The surface covered by this nanobody was mostly the strands of the small ribosomal subunit protein bS6 from Lactobacillus, together with an adjoining loop and the edge of a helix. It offered a mix of aromatic, aliphatic and charged side chains.

Target sequence: MTTKYEVTYIIKPDIDDEAKKAVVDKYDKLIADNGATMVESKDWGKRRFAYEINKYREGTYHIMTFTAEDANAVDEFGRLSRIDNQVLRSMTVKLDK

Starting nanobody: QVKLEESGGGSVQAGGSLRLSCAASGHTRNYYAAGWFRQVPGKEREGVARIFPDADFAWYADSVRDRFTISQDNAKNTVYLQMNSLKLEDTAIYYCTLVVEPSPGSGYYEMVWGQGTQVTVSS

Predicted structure:
Amino acid sequence: MTTKYEVTYIIKPDIDDEAKKAVVDKYDKLIADNGATMVESKDWGKRRFAYEINKYREGTYHIMTFTAEDANAVDEFGRLSRIDNQVLRSMTVKLDK
Amino acid sequence: QVKLEESGGGSVQAGGSLRLSCAASGHTRNYYAAGWFRQVPGKEREGVARIFPDADFAWYADSVRDRFTISQDNAKNTVYLQMNSLKLEDTAIYYCTLVVEPSPGSGYYEMVWGQGTQVTVSS
Repeated sequence: MTTKYEVTYIIKPDIDDEAKKAVVDKYDKLIADNGATMVESKDWGKRRFAYEINKYREGTYHIMTFTAEDANAVDEFGRLSRIDNQVLRSMTVKLDK
Repeated sequence: QVKLEESGGGSVQAGGSLRLSCAASGHTRNYYAAGWFRQVPGKEREGVARIFPDADFAWYADSVRDRFTISQDNAKNTVYLQMNSLKLEDTAIYYCTLVVEPSPGSGYYEMVWGQGTQVTVSS
């Protein structure tokens, strides 16, 4: 059964554009390597937080939307993003359609 | 258990306005996002607007940008959708949604849906 996912992750605000691109490319590849089909991968820009996250008050939001037949991509993303020091927070939403 | 109740739907002539409300009750602690989807019979649900309480922005579908405004009142656990300059194509069932993290700190979220409220735009 094909499931649609939305994954949002927040990148540290103080890295340059080349480093940011490398992070985005890494996770775009990770999603594809784990059996998912990317629908959209968007930079929503730097946004200010209502509260501090790891002593930062802002970060760059990146949103991936993809479809998958299983949870391999979302599980691997969750595991790696939680230990990635360039990622302040990640959020995975299962979209029922 | 989170429970969502929509209100404010109804019939309106094209060019008119409606304000939808969505009251949340139950376990409505921290949520990642709140929003509105709509569905025309025979078509897939589509996102209309989303607000992110932890950040300073809202998202809108291109078809409603500049006509619809999403807002929230955290003290009342209520999300609003102000719909202006309504068009015939805005006719749909509108669903309130809340994106919650059932296991705090997990990074996994679930979407909670309301029952829907009908909006009908006539010429």

Numbering runs sequentially along each chain and follows no antibody scheme. The structures and binding effects described here, however plausible, were computed and not measured.

At the start, the binder's CDR2 lay against the target's W44, R47 and Y61 and formed salt bridges with its E6 and R89. CDR1 reached the target's T8 and M91, and CDR3 paired backbone to backbone with its T92. Each mutant was made from, and compared with, the best design so far, called the template.

Predicted binding after P102->V improved. This CDR3 position had no steady target contact with either residue, but the binder's Y32 and Y109 now packed on the target's V93, and Y109 gained a backbone hydrogen bond with the target's K94. Removing proline's constraint may have let the loop settle along that strand. The mutant became the template.

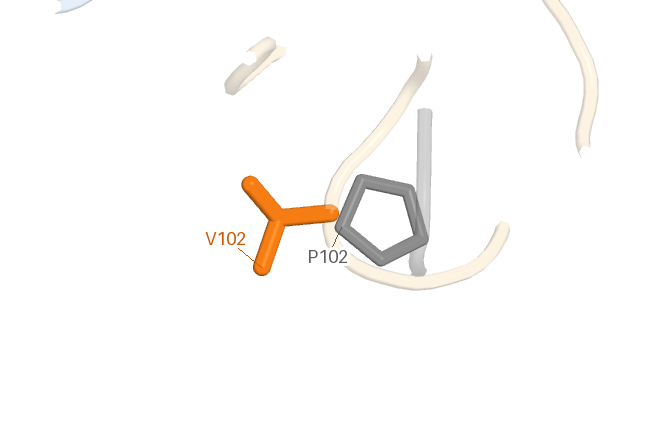
P102->V, with no target residue near enough to draw; close-ups show the old side chain in gray, the new one in orange and target residues in blue. Throughout, dashed lines are the polar contacts of just the one model drawn; only those that persist from model to model count as bonds in the text.

Upon P53->I + D54->Q in CDR2, the complex was predicted to form more readily. Q54 gave up the aspartate's salt bridge with the target's R89, but kept the backbone hydrogen bond with its A50, bonded to the backbone of its Y51 and packed on its F49 and I53. The binder's own I53 made no steady contact, and its F52 moved from the target's W44 to I63. A longer, neutral side chain at 54 may have suited this partly aromatic loop, though neither edit was tested alone. Both were carried forward.

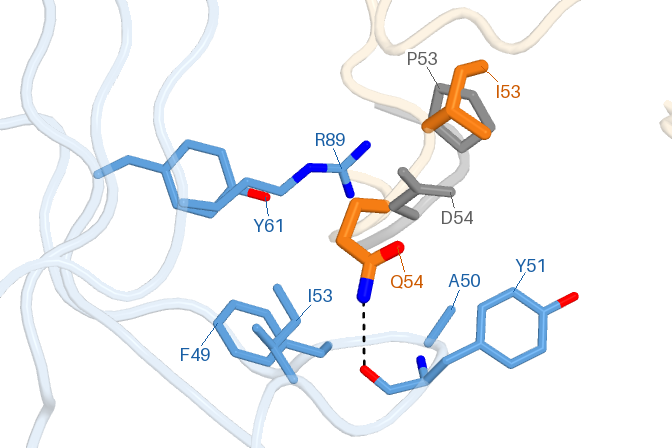
P53->I + D54->Q beside the target's F49, A50, Y51, I53 and R89.

A55->T pushed predicted binding downward. The threonine kept this CDR2 position's contact with the target's Y61 and added F49, while the binder's F52 slipped from the target's I63 back to W44. A branched, polar side chain may have fitted less well than a methyl group between these rings, despite the added contact. Alanine stayed.

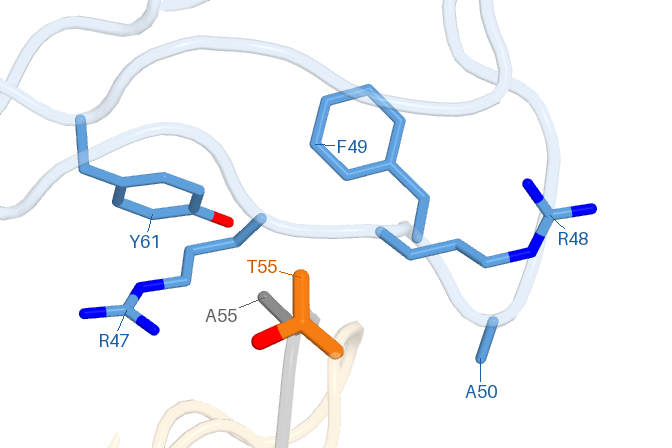
A55->T with the target's R47, F49 and Y61.

Expected binding after F57->Y fell sharply. The CDR2 phenylalanine had rested on the target's W44, R47 and Y61, whereas the mutant could not be placed on the target with any confidence. The added hydroxyl may have been hard to accommodate in that patch, but there were no reliable contacts to confirm it. The template was unchanged.

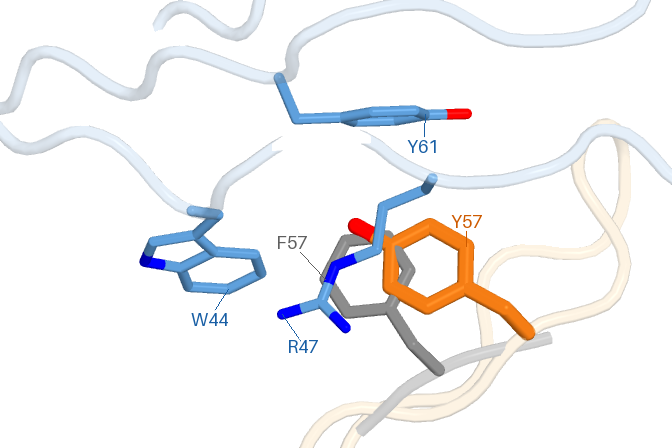
F57->Y with the target's W44, R47 and Y61.

With Y32->K + F52->Y + F57->L + G107->R, spread over all three CDRs, the modelled complex formed less readily. The pose shifted. The binder's K32 only grazed the target's M91, and L57 lost the target's W44. Y52 hydrogen-bonded to the target's T8, and R107 traded its backbone bond with T92 for a salt bridge with D75. Meanwhile the binder's Q54 lost its backbone bonds to the target's A50 and Y51. The new contacts apparently did not repay these losses, and none of the edits was kept.

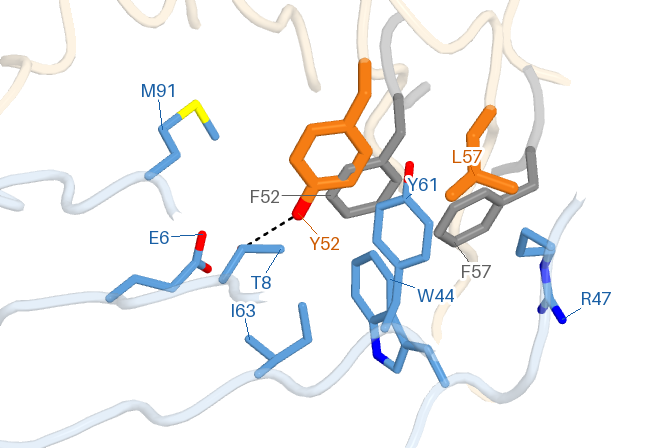
F52->Y and F57->L among the target's T8, W44, R47, Y61, I63 and M91.

V99->F drove predicted binding strongly upward. Both side chains at this CDR3 position packed on the target's V93, and the only new contact was between the binder's M111 and the target's L95. The larger ring plausibly covered this hydrophobic stretch more fully and supported the neighbouring part of CDR3, although the contacts changed little for so large a gain. This mutant became the template.

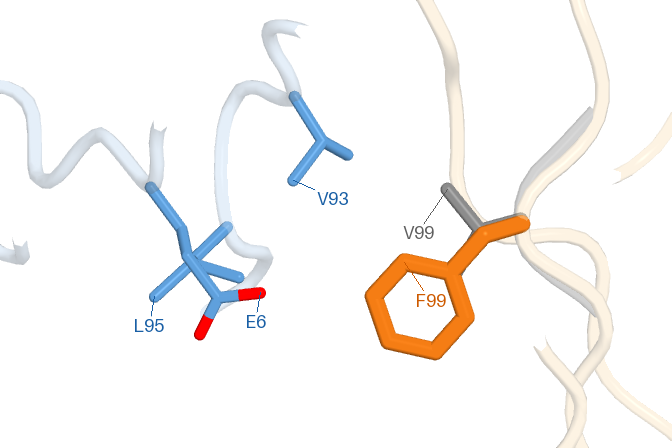
V99->F near the target's E6, V93 and L95.

Computed binding after F57->E was greatly reduced. The glutamate formed a salt bridge with the target's R47, but the packing on its W44 and Y61 disappeared. An exposed charge pair, which competes with water, was probably a poor exchange for nonpolar cover over two aromatic residues. The edit was dropped.

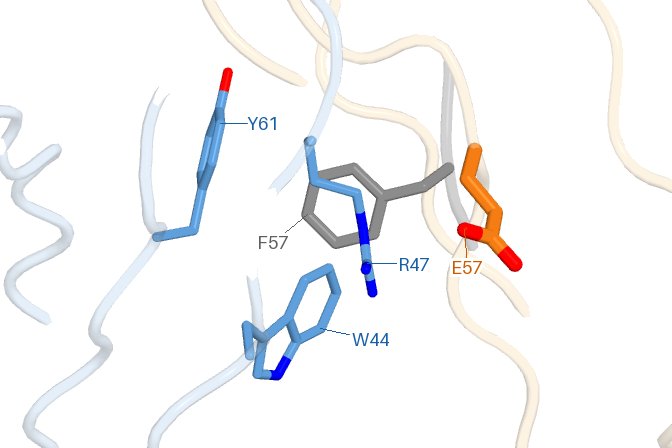
F57->E facing the target's W44, R47 and Y61.

Upon Y32->I + Y109->H, the complex was expected to form far less readily. In CDR1, I32 still touched the target's M91. In CDR3, H109 kept M91 and the backbone bond with the target's T92, but no longer reached V93. A smaller, more polar ring may have covered this hydrophobic strand poorly, though the change at 32 could also have contributed. Both tyrosines stayed.

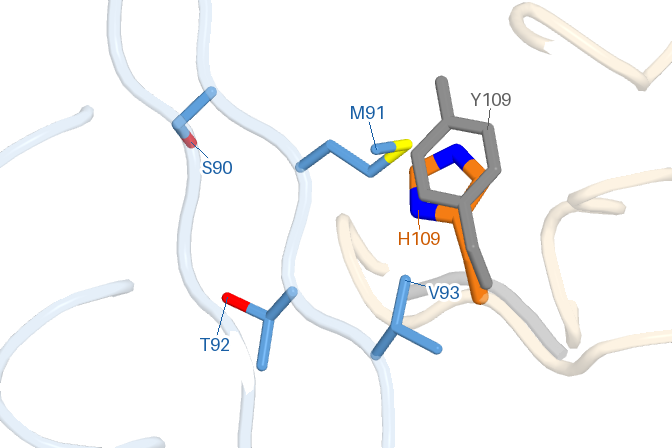
Y109->H along the target's S90, M91, T92 and V93.

Y109->V sent predicted binding steeply downward. Valine retained the packing on the target's M91 and V93 and the backbone bond with T92. Next door, however, the binder's Y108 lost its hold on the target's D75 and T92, and a new salt bridge from the binder's E101 to the target's R89 did not make up the difference. The large ring at 109 may have both covered the strand and positioned its neighbour. The template stood.

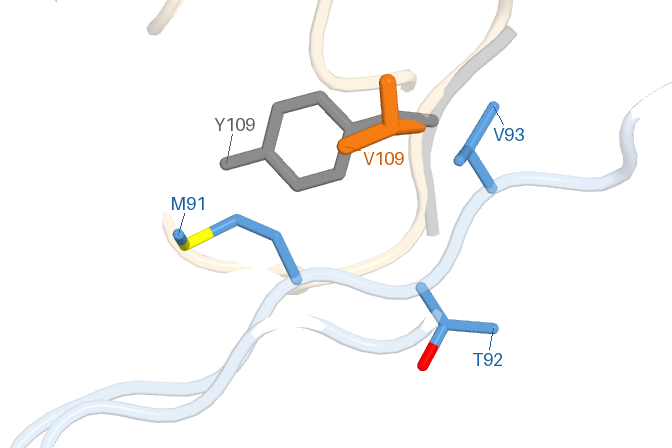
Y109->V against the target's M91, T92 and V93.

Predicted binding after Y32->R + F52->M + F57->N + G107->R was much weaker. The binder's R32 lay close to the target's R89, and R107 close to its R82, pairing like charges even though R107 also hydrogen-bonded to the target's S81. M52 left the target's Y61 and I63 for W44, and N57 held only R47. Repulsion and lost nonpolar packing were both likely costs, but their shares could not be separated. These edits were discarded.

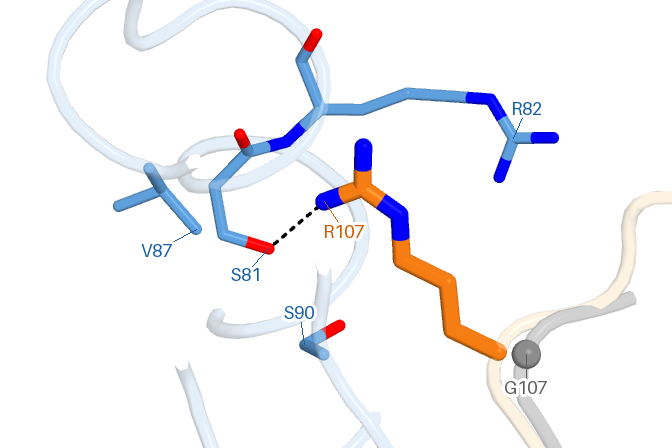
G107->R near the target's S81, R82, V87 and S90.

With F52->Y alone, the modelled complex formed about as readily as before. The tyrosine stayed on the target's I63, lost Y61 and made no hydrogen bond to the target. This CDR2 site seemed to tolerate a hydroxyl without using it, which suggested that this edit alone did not account for the earlier setback that included it. Phenylalanine was retained.

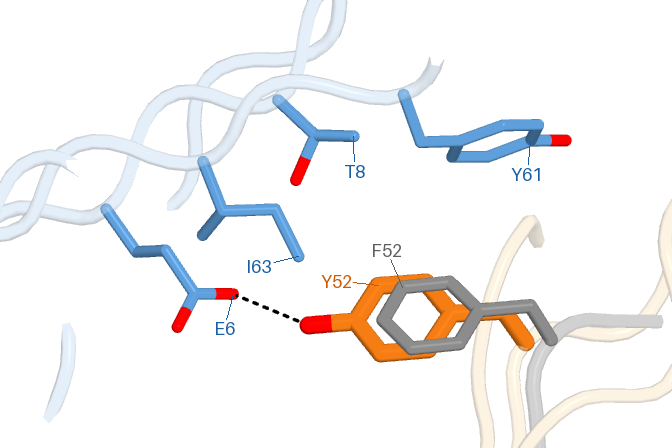
F52->Y with the target's E6, T8, Y61 and I63.

F57->N lowered predicted binding. Like glutamate, asparagine touched the target's R47 and let go of W44 and Y61. The loss here came without an added charge, which pointed to missing nonpolar packing as a cost common to both. The edit was not kept.

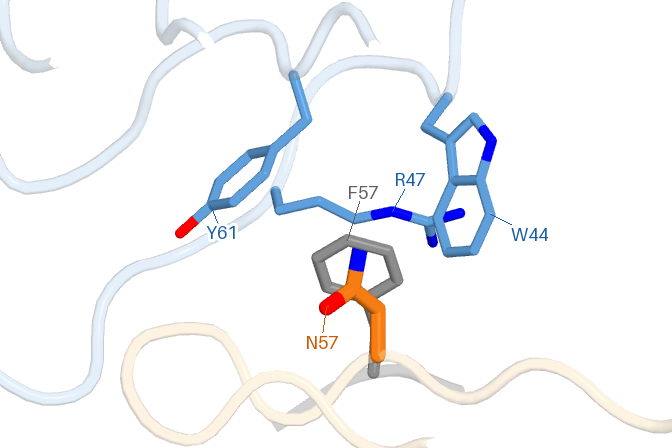
F57->N beside the target's W44, R47 and Y61.

Expected binding after Y108->W + Y109->F in CDR3 was essentially unchanged. W108 gave up the hydrogen bond with the target's D75, stayed on T92 and added packing on Y5 and V74. F109 reproduced the tyrosine's contacts with the target's M91, T92 and V93, suggesting that the ring mattered more than its hydroxyl. The template remained as it was.

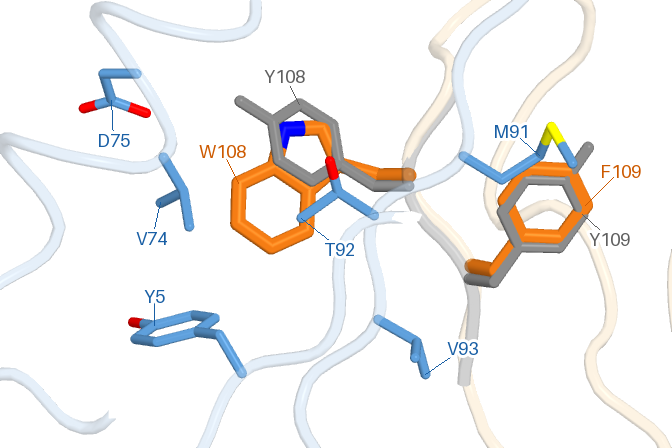
Y108->W + Y109->F with the target's Y5, V74, D75, M91, T92 and V93.

Upon F52->Y + Q54->R + F57->Y + F99->Y, the complex was predicted to form much less readily. The binder's R54 kept the bonds to the target's loop backbone, but placed a positive charge near the target's R89, with which glutamine had hydrogen-bonded. Y57 lost the target's Y61, Y52 moved to W44, and Y99 stayed on V93. F57->Y had been very damaging by itself in an earlier template, so it was a likely contributor, perhaps compounded by repulsion. Nothing was carried forward.

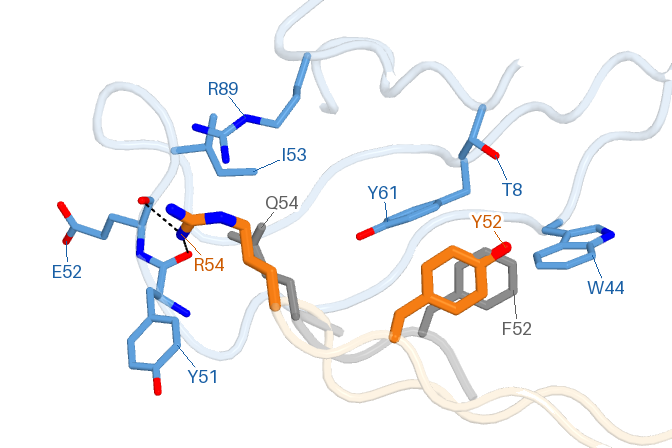
Q54->R and F52->Y with the target's W44, Y51, I53, Y61 and R89.

Y108->W on its own left predicted binding about where it was. Tryptophan again exchanged the hydrogen bond with the target's D75 for packing on Y5 and V74, apparently an even trade. This also implied that Y109->F had been close to neutral in the earlier pair. Tyrosine stayed in the template.

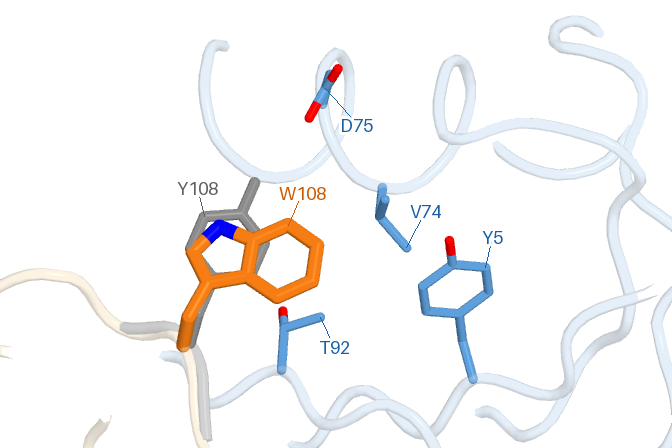
Y108->W among the target's Y5, V74, D75 and T92.

Computed binding after F52->V + F57->G + S106->N + Y108->F was reduced. In CDR2, V52 touched the target's W44 and Y61 but not I63, while G57 only brushed R47. In CDR3, N106 gained a hydrogen bond through its backbone to the target's R82, and F108 packed on V74 and T92 without bonding to D75. Removing the side chain at 57 was a plausible cause, although all four edits came together. The mutant was set aside.

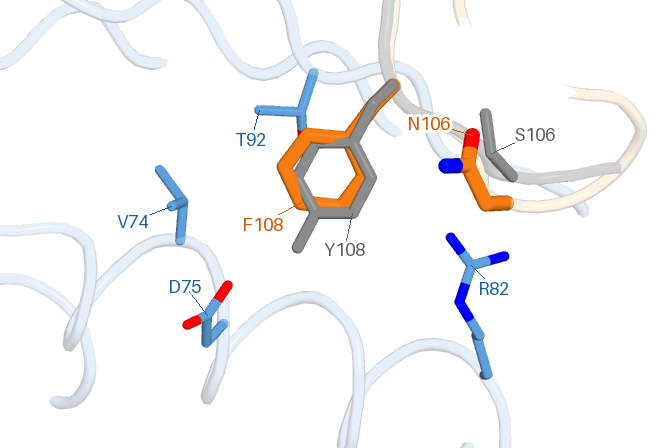
S106->N and Y108->F near the target's V74, D75, R82 and T92.

With F57->I + A58->V + W59->M + Y108->R, the modelled complex formed more readily. The binder's I57 preserved the packing on the target's W44, R47 and Y61, so an aromatic ring was evidently not essential there. M59 still lay on W44, which V58 scarcely reached. R108 turned the hydrogen bond with the target's D75 into a salt bridge while staying on T92. The binder's F52 also gained the target's T8, and its F99 gained L95. Adding a charge pair while keeping the nonpolar cover may explain the gain, but no edit was isolated. All four were kept.

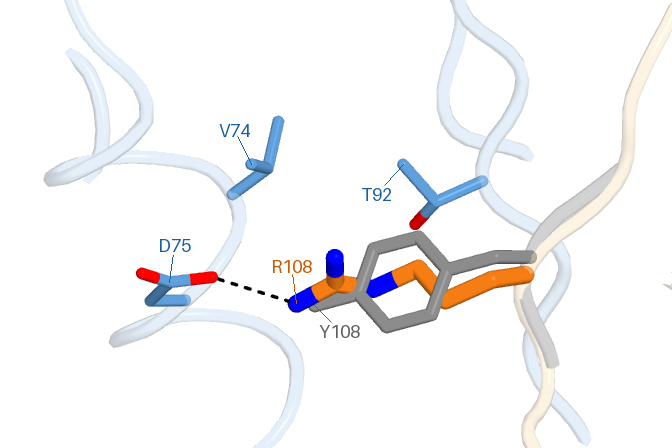
Y108->R with the target's V74, D75 and T92.

That mutant was the best design overall, with a confidently modelled interface and predicted binding far better than the start's. It carried P53->I + D54->Q + F57->I + A58->V + W59->M + V99->F + P102->V + Y108->R.

Final nanobody: QVKLEESGGGSVQAGGSLRLSCAASGHTRNYYAAGWFRQVPGKEREGVARIFIQADIVMYADSVRDRFTISQDNAKNTVYLQMNSLKLEDTAIYYCTLFVEVSPGSGRYEMVWGQGTQVTVSS

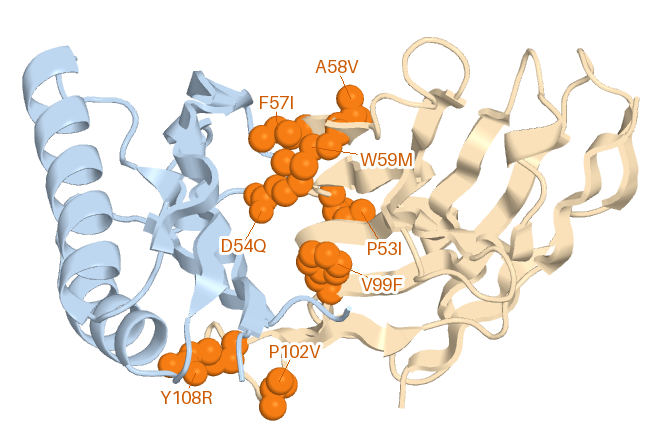
The whole final complex, with the target in pale blue, the binder in pale orange and side chains that differ from the start as orange spheres.

The predictions favored a binder that covered two largely nonpolar areas of this target. Over the target's W44, R47 and Y61, they favored phenylalanine or isoleucine at binder position 57, supported by alanine at 55, phenylalanine or tyrosine at 52, and tryptophan or methionine at 59. Along the target's M91, V93 and L95, they favored phenylalanine at 99 and a six-membered aromatic ring at 109, with backbone pairing to the target's T92. Tyrosine at 32 remained on M91, though it was never changed alone. Valine was preferred to proline at 102, away from any steady contact.

Around these areas, the best design used the binder's Q54 against the target's A50 and Y51, its R108 against D75, and its untested R50 against E6. The predictions disfavored tyrosine, glutamate or asparagine at 57, threonine at 55 and valine at 109. They also argued against arginines near the target's R82 or R89, though only from combined edits. A new salt bridge accompanied a predicted gain only when the nonpolar packing was preserved.